Designing an antibody against Elongin-B

The target is Elongin-B: MDVFLMIRRKKLTIFTDAKDTTTVLELKKIIEGILKIPPQDQQLFNKDNTIMEDDRMLQDYGLTSATAKAQSPATVGLAVRESVDTFEHLELTPYSAPPDLPDVMKSQEANGQEQSS

The starting heavy and light chains, each numbered sequentially: VH: EVQLQESGPSLVKPSQTLSLTCSVTGDSIKRRAWSWIRKFPGNKLEYMGYIFTDGILGYHPSLKSRISITRDTSKNQYYLQLNSVTTEDTATYYCASRSGRVWGAGTTVTVSS VL: DIVLTQSPATLSVTPGDSVSLSCRASQSVDYMLHWYQQKSHESPRLLIKYADMLQSGIPSRFSGSGSGTDFTLSINSVETEDFGMYFCQQSYSSSYTFGGGTKLEIK

Predicted structure:
């Protein structure tokens, strides 16, 4: 089943889609393709700020077609490694308004598109 | 940065329960999955089990009748209980993140009468 | 249980040599195979996840390869700090297991 995500790091927002059976590692590889940050330097967070484990599926974190819709994507936080032992703090800057959805995510058929804020 | 420290008895008698504590600093334990691993004399490692952020557990089948992994988020600690120990449970016990990136220094437990 | 067999049990080398350490699984573990180093009196150190993913802070002379049942850890130009024990570990089954280890020692 398709899931629709906002990947958020500070003011940066990336829209993408995946499957509920996509692993967290696979999602990190999608992000690597966009941001050029290798998966081992990424830390992804569920909406309750739990750290998402590489070998778990998105559905294991409650990211399903019911909770992560094209018109209402679910948020996944991203923190990037600062040193061998540390990651940046997860800090999501509030928007004054929600970011606009890409045109493809407003349709019946959803495909992920990159978007920065 | 995240740091782990094992604590508990260094000597336990056969048939008793081994109870160990992992104290975590630098992060909330509810945010990660955590593991217990032990190293036997002779440099053999055993992955004892893990607890996920949602409380789902995984145990080594050889231990499943005797092992319990629990956590207390208010104390930022997670625990190992191993019932009915024998001398074969003598080992160095490590707490670690399930990812394998962060480890405690380990604590040596001897099981003997 | 998935049994991981590491060979050789001991590997004696001179600094500067390049070496390969083998891990063979009793059944396929796909790419769910990880490599650790453990030196005397230290905790294990994660080197490689998922067969070939080098971890941050690990020198690039380390690399991993393989899938299914046959896996290799390679060290290009061994340095003196590399001597110690090396373990493979699988996470394919819910019962995670370690290999028996390879001791890398100075010749």
């Amino acid at each position: 089943m398709d899931v629709f995500l906002m990947i958020r790091r500070k003011k940066l927002t990336i829209f993408t889609d995946a499957k509920d059976t996509t692993t967290v590692l696979e999602l990190k590889k999608i992000i690597e393709g966009i941001l050029k940050i290798p998966p081992q330097d990424q830390q992804l967070f569920n909406k309750d700020n739990t750290i998402m484990e590489d070998d778990r599926m998105l559905q294991d974190y409650g990211l399903t077609s019911a909770t992560a819709k094209a018109q209402s994507p679910a948020t996944v936080g991203l923190a990037v490694r600062e040193s061998v032992d540390t990651f940046e703090h997860l800090e999501l800057t509030p928007y004054s308004a929600p970011p606009d959805l890409p045109d493809v995510m407003k349709s019946q058929e959803a495909n992920g598109q990159e978007q920065s804020s | 940065e995240v740091q782990l420290q094992e604590s508990g008895p260094s000597l336990v008698k056969p048939s008793q329960t081994l109870s160990l504590t992992c104290s975590v600093t630098g992060d909330s334990i509810k945010r990660r999955a955590w593991s217990w691993i032990r190293k036997f004399p002779g440099n053999k490692l055993e992955y004892m089990g893990y607890i996920f952020t949602d409380g789902i557990l995984g145990y080594h089948p050889s231990l499943k009748s005797r092992i319990s992994i629990t956590r207390d988020t208010s104390k930022n600690q997670y625990y190992l209980q191993l019932n009915s120990v024998t001398t074969e449970d003598t080992a160095t016990y490590y707490c670690a993140s399930r990812s394998g990136r962060v480890w405690g220094a380990g604590t040596t437990v001897t099981v003997s009468s | 249980d998935i049994v991981l067999t590491q060979s050789p049990a001991t590997l004696s080398v001179t600094p500067g040599d390049s070496v390969s350490l083998s891990c063979r699984a009793s059944q396929s573990v796909d790419y769910m195979l990880h490599w650790y180093q453990q030196k005397s009196h230290e905790s294990p150190r994660l080197l490689i996840k998922y067969a070939d993913m080098l971890q941050s802070g690990i020198p690039s002379r380390f690399s991993g390869s393989g899938s299914g049942t046959d896996f290799t850890l390679s060290i290009n130009s061994v340095e003196t700090e590399d001597f110690g024990m090396y373990f493979c570990q699988q996470s394919y089954s819910s019962s995670y297991t370690f290999g028996g280890g390879t001791k890398l020692e100075i010749k």

Structures and outcomes are computed rather than measured, with each edit's effect judged from how a modelled interface scores.

1. What happens with heavy R to N at position 31 and F to Y at position 52? Heavy R31 rests on target F45 and T50 and hydrogen-bonds to the N49 and I51 backbone, while heavy F52 lies against target R56. Predicted affinity falls, so the starting design remains the reference. No reliable binding arrangement emerges, and either edit could be responsible.

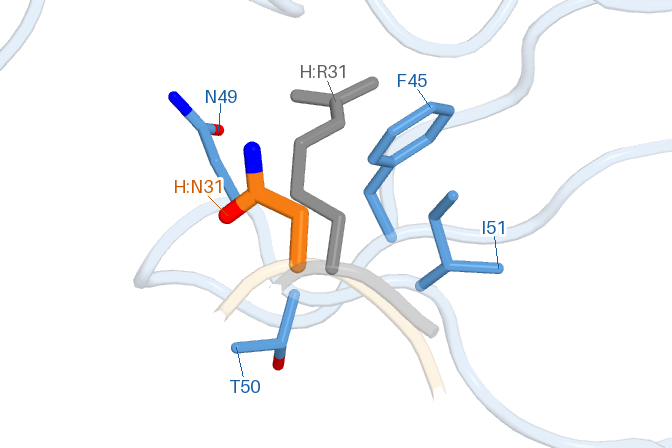
Heavy R31 to N near target F45, N49, T50 and I51, with old side chains gray, new ones orange and target residues blue. In every panel, a dashed line is a polar contact in that particular model; the discussion ignores those that don't recur across predictions.

2. What about heavy T to S at position 53, which touches target T50? This edit is predicted to boost binding and is carried forward. Serine still meets T50, and although heavy R31 loses that contact, heavy D54 gains a salt bridge to target R56, and light M32 and M53 reach target D55 and Q40. Shedding a methyl group while keeping the hydroxyl may let the antibody settle differently.

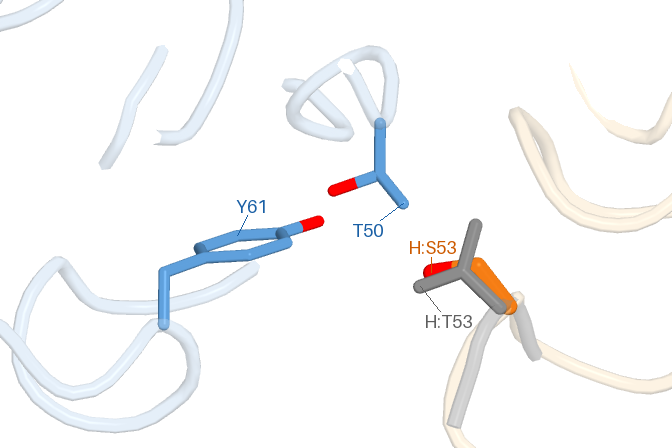
Heavy T53 to S beside target T50 and Y61.

3. How do light Y to H at position 50 and S to R at position 56 fare? The tyrosine sits against target L25 and D54, the serine against target R81. Predicted affinity rises, and both edits enter the reference. Histidine keeps the old contacts and hydrogen-bonds to target D55, as light S91 now does too. Arginine forms a salt bridge with target D41, despite the positive R81 nearby. Both plausibly suit these acidic residues, though their shares cannot be separated.

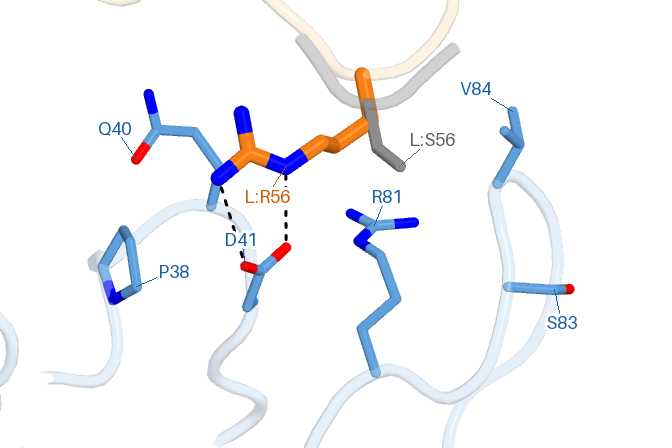
Light S56 to R among target Q40, D41 and R81.

4. What follows from heavy S to V at position 53 and light S to D at position 91? These serines touch target T50 and hydrogen-bond to target D55, respectively. The candidate is far inferior by the score, with no dependable docking. Aspartate may repel D55, and valine restores branching without a hydroxyl; either could hurt.

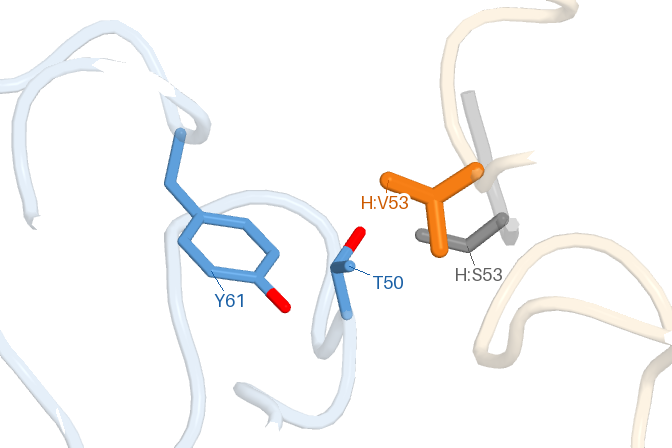
Heavy S53 to V beside target T50 and Y61.

5. What do heavy A to W at position 33 and light M to Q at position 53 do? The alanine nestles against target E53 and bonds to it through its backbone; the methionine contacts target L25 and Q40. Predicted affinity is much lower, and the placement becomes uncertain. Tryptophan may be too bulky beside E53, although the more polar glutamine could also contribute.

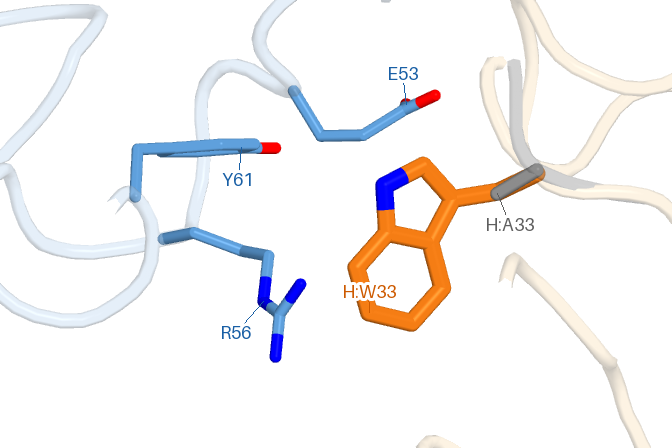
Heavy A33 to W, laid onto the earlier design's pose, near target E53, R56 and Y61.

6. And heavy A to N at position 33 with S to G at position 53? The old residues meet target E53 and T50, respectively. The pair is expected to reduce affinity sharply and yields no trustworthy complex. Asparagine might crowd E53, or glycine might loosen its loop.

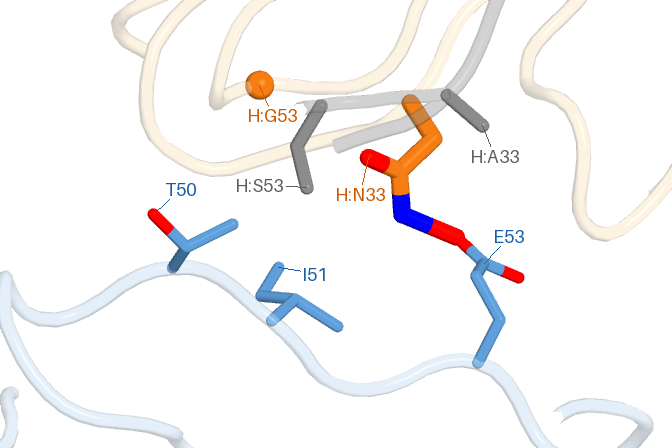
Heavy A33 to N and S53 to G near target T50, I51 and E53.

7. What comes of heavy R to Y at position 31, which hydrogen-bonds to the backbone of target N49 and I51? Predicted affinity falls. Tyrosine leans on N49 and T50 and preserves the backbone pairing with I51, but the N49 bond disappears, as does the contact between heavy S53 and target T50. Arginine's long, hydrogen-donating side chain probably serves this loop better.

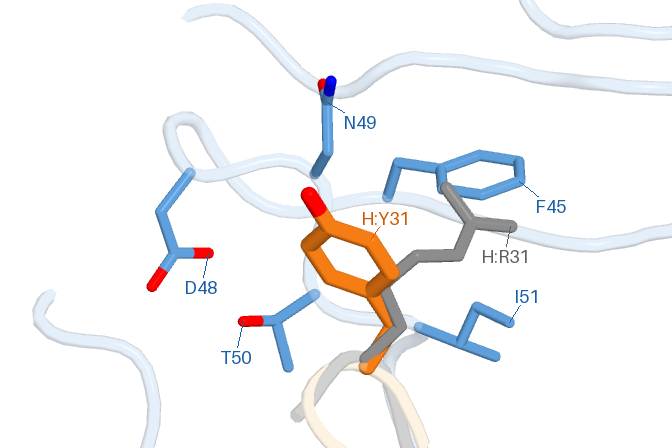
Heavy R31 to Y against target N49, T50 and I51.

8. Does heavy R to K at position 98 matter? The arginine lies along target E53 and forms salt bridges with both E53 and D55. The score is essentially unchanged, and the reference keeps arginine. Lysine bridges only to D55, suggesting that one well-placed charge pair suffices here.

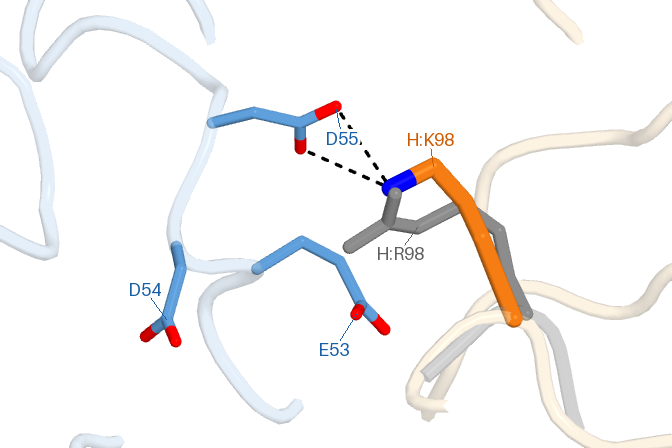
Heavy R98 to K facing target E53, D54 and D55.

9. How about light H to N at position 50 and L to T at position 54? Histidine contacts target L25, D54 and D55, and the leucine's backbone bonds to target Q40. These edits are predicted to diminish binding. Asparagine retains only L25, threonine merely grazes Q40, and light S91 lets go of D55. The thinner hydrogen bonding at both sites is a likely cause.

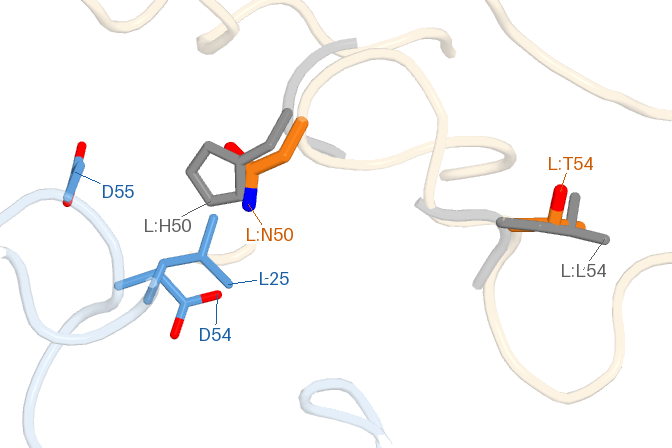
Light H50 to N and L54 to T, with target L25, D54 and D55.

10. What results from light M to F at position 32 and H to Y at position 50? Methionine just brushes target D55, while histidine hydrogen-bonds to it and touches target L25 and D54. The candidate is inferior by the score. Both new rings press on D55, but its hydrogen bonds from light positions 50 and 91 vanish. This carboxylate seems to prefer polar bonds to aromatic packing.

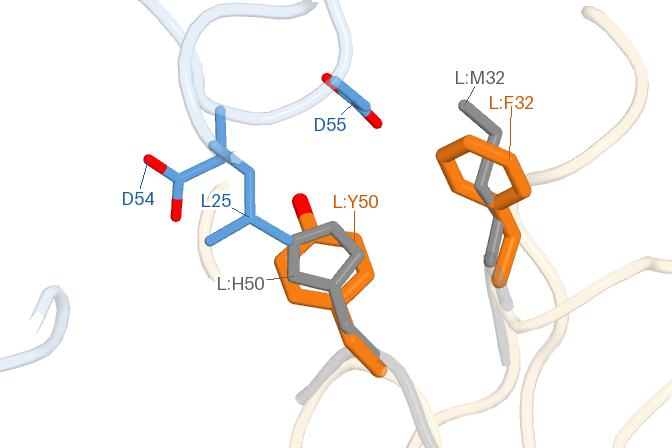
Light H50 to Y and M32 to F around target L25, D54 and D55.

11. What is the effect of heavy F to I at position 52, where the ring rests on target E53 and R56? Predicted affinity drops steeply, and no convincing complex forms. Isoleucine is also hydrophobic, so shape probably matters: a flat phenyl ring can lie against arginine in a way that a branched chain cannot.

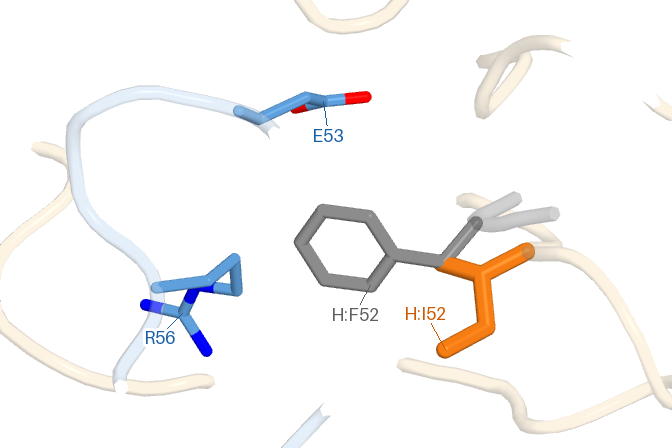
Heavy F52 to I beside target E53 and R56.

12. And light R to K at position 56, which pairs with target D41 and touches target R81? Predicted affinity holds about level, so the reference stands. Lysine keeps the salt bridge and the R81 contact, although light M53 slips off target Q40. Either positive side chain appears adequate.

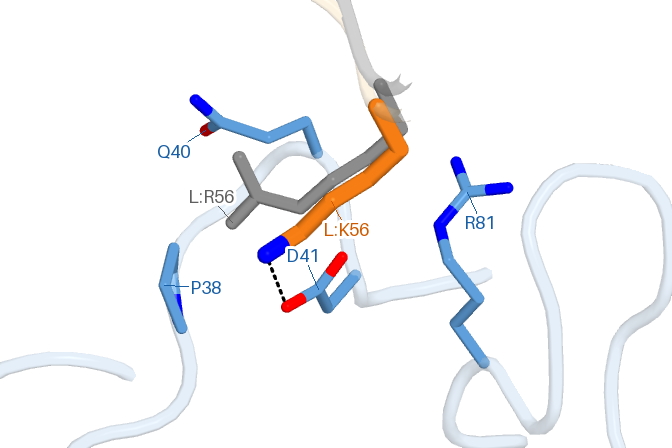
Light R56 to K near target D41 and R81.

13. What changes with heavy K to R at position 30 and light M to I at position 53? Lysine hardly reaches target T50, and methionine contacts target L25 and Q40. The pair is expected to enhance affinity, and this candidate becomes the reference. Arginine hydrogen-bonds to the backbone of target D48, while isoleucine keeps only Q40. The added bond may help, but neither edit is tested alone.

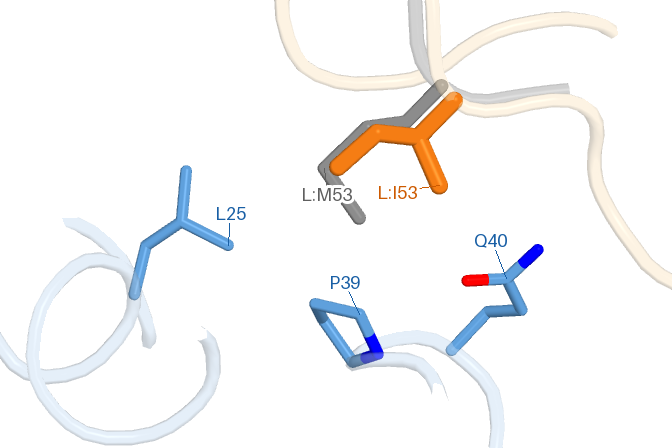
Light M53 to I near target L25, P39 and Q40.

14. What if light H goes back to Y at position 50 and R back to S at position 56? Histidine bonds to target D55 beside L25 and D54; arginine bridges to target D41 and touches Q40 and R81. Predicted affinity is lower. Serine hydrogen-bonds to D41 and R81 but cannot form a salt bridge, and tyrosine touches D55 without bonding. Light S91 and Y31 also lose their bonds to target D55 and T23. As candidate 3 suggests, histidine and arginine together seem to suit the acidic surface better.

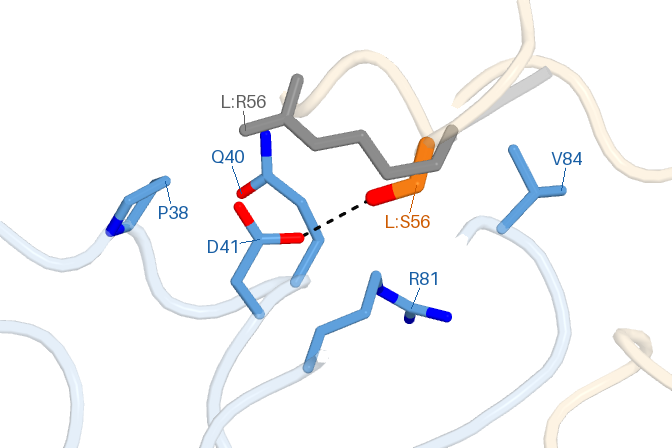
Light R56 to S near target Q40, D41 and R81.

15. How do heavy F to D at position 52 and light H to R at position 34 play out? Phenylalanine covers target E53 and R56, whereas histidine only skims target D55. The candidate is greatly inferior by the score. Arginine gains a salt bridge to D55, but aspartate finds no stable partner. Heavy A33 loses target E53, heavy D54 loses target R56, and heavy R98 now sits near that same positive residue. Given candidate 11, removing the ring is the likelier cause.

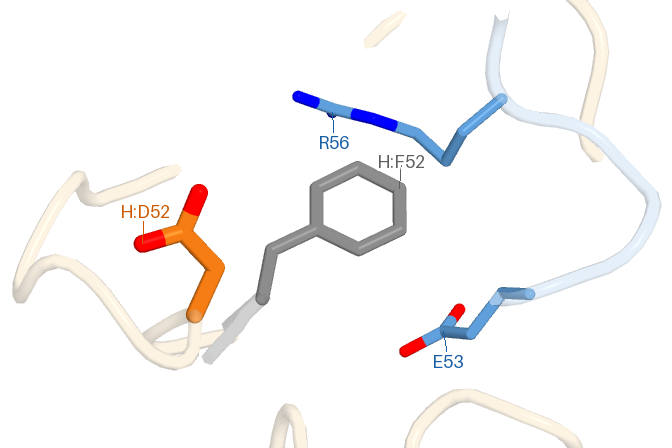
Heavy F52 to D beside target E53 and R56.

16. What about light Y to G at position 31, which hydrogen-bonds to target T23 and rests on L25? Predicted affinity is much the same, and tyrosine stays in the reference. Glycine makes no lasting contact, so these interactions apparently contribute little.

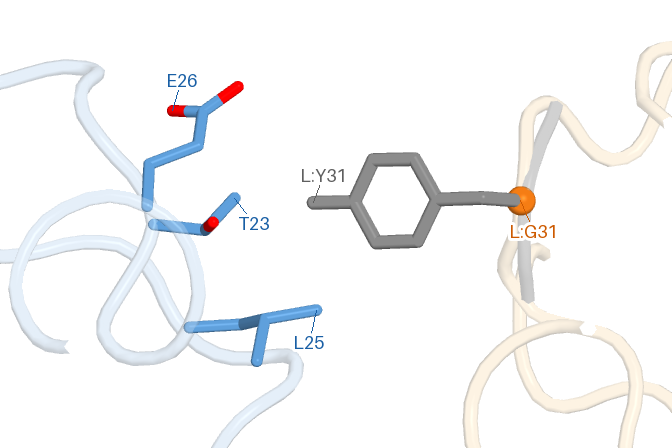
Light Y31 to G near target T23, L25 and E26.

17. What happens with heavy R to K at position 32 and light Y to E at position 31? Arginine lies on target I51, and tyrosine meets target T23 and L25. The edits are predicted to diminish binding. Lysine still touches I51, while glutamate has no consistent partner. Since glycine is tolerated there, lost contacts explain little; adding negative charge near an acidic surface, or some subtler cost of lysine, may be responsible.

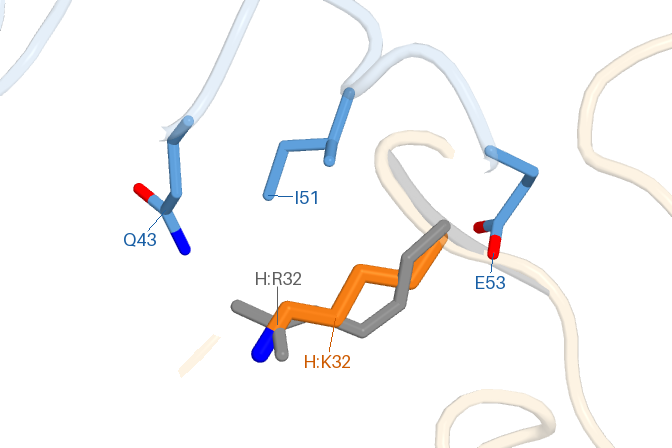
Heavy R32 to K near target Q43, I51 and E53.

18. What follows from heavy R to H at position 32 and S to T at position 53? The old residues contact target I51 and T50, respectively. Predicted affinity falls a long way, leaving no credible binding arrangement. Threonine undoes the favorable edit of candidate 2, but the starting design docks with it, so the shorter, mostly neutral histidine probably contributes.

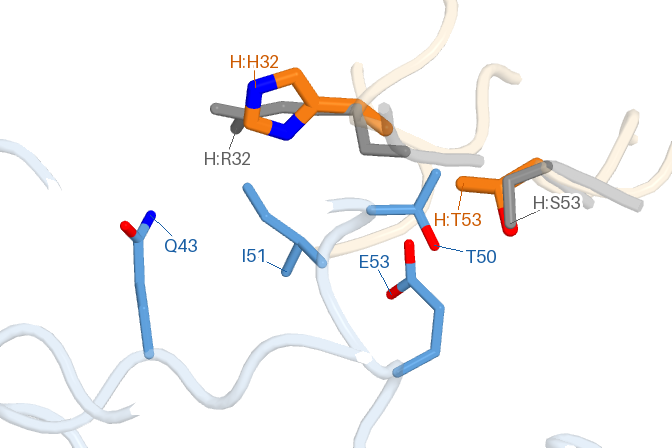
Heavy R32 to H and S53 to T near target T50, I51 and E53.

The best design is candidate 13, which is far superior to the start by the score and has a confidently modelled interface. It carries heavy R30 and S53 and light H50, I53 and R56: VH: EVQLQESGPSLVKPSQTLSLTCSVTGDSIRRRAWSWIRKFPGNKLEYMGYIFSDGILGYHPSLKSRISITRDTSKNQYYLQLNSVTTEDTATYYCASRSGRVWGAGTTVTVSS VL: DIVLTQSPATLSVTPGDSVSLSCRASQSVDYMLHWYQQKSHESPRLLIKHADILQRGIPSRFSGSGSGTDFTLSINSVETEDFGMYFCQQSYSSSYTFGGGTKLEIK

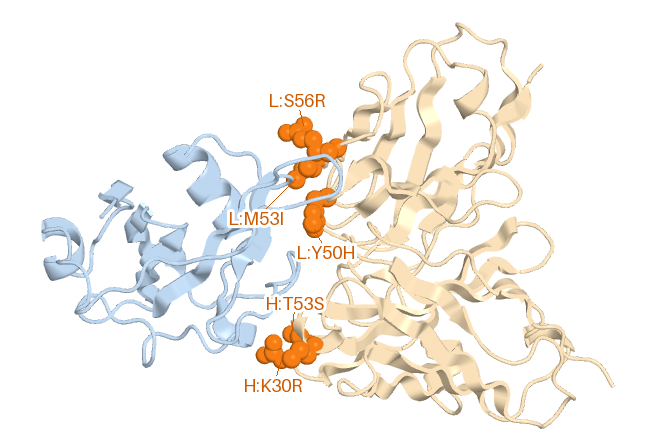
The final complex, with the target pale blue, the binder pale orange and side chains that differ from the start as orange spheres.

The predictions favor positive charges and hydrogen-bond donors facing Elongin-B's acidic residues. Arginine or lysine serves at heavy 98, opposite target D55, and at light 56, opposite target D41. Light H50 and S91 supply further bonds to D55. Along target D48 to I51, the favored design has arginines at heavy 30 to 32, with the clearest evidence at 31.

Shape matters too. The predictions favor phenylalanine at heavy 52 against target E53 and R56, serine at heavy 53 beside target T50, and probably a small alanine at heavy 33. Light Y31 looks dispensable. They argue against removing the heavy 52 ring and, less firmly because those edits come in pairs, against enlarging heavy 33, adding acids at light 31 or 91, or trading the hydrogen bonds to target D55 for aromatic packing.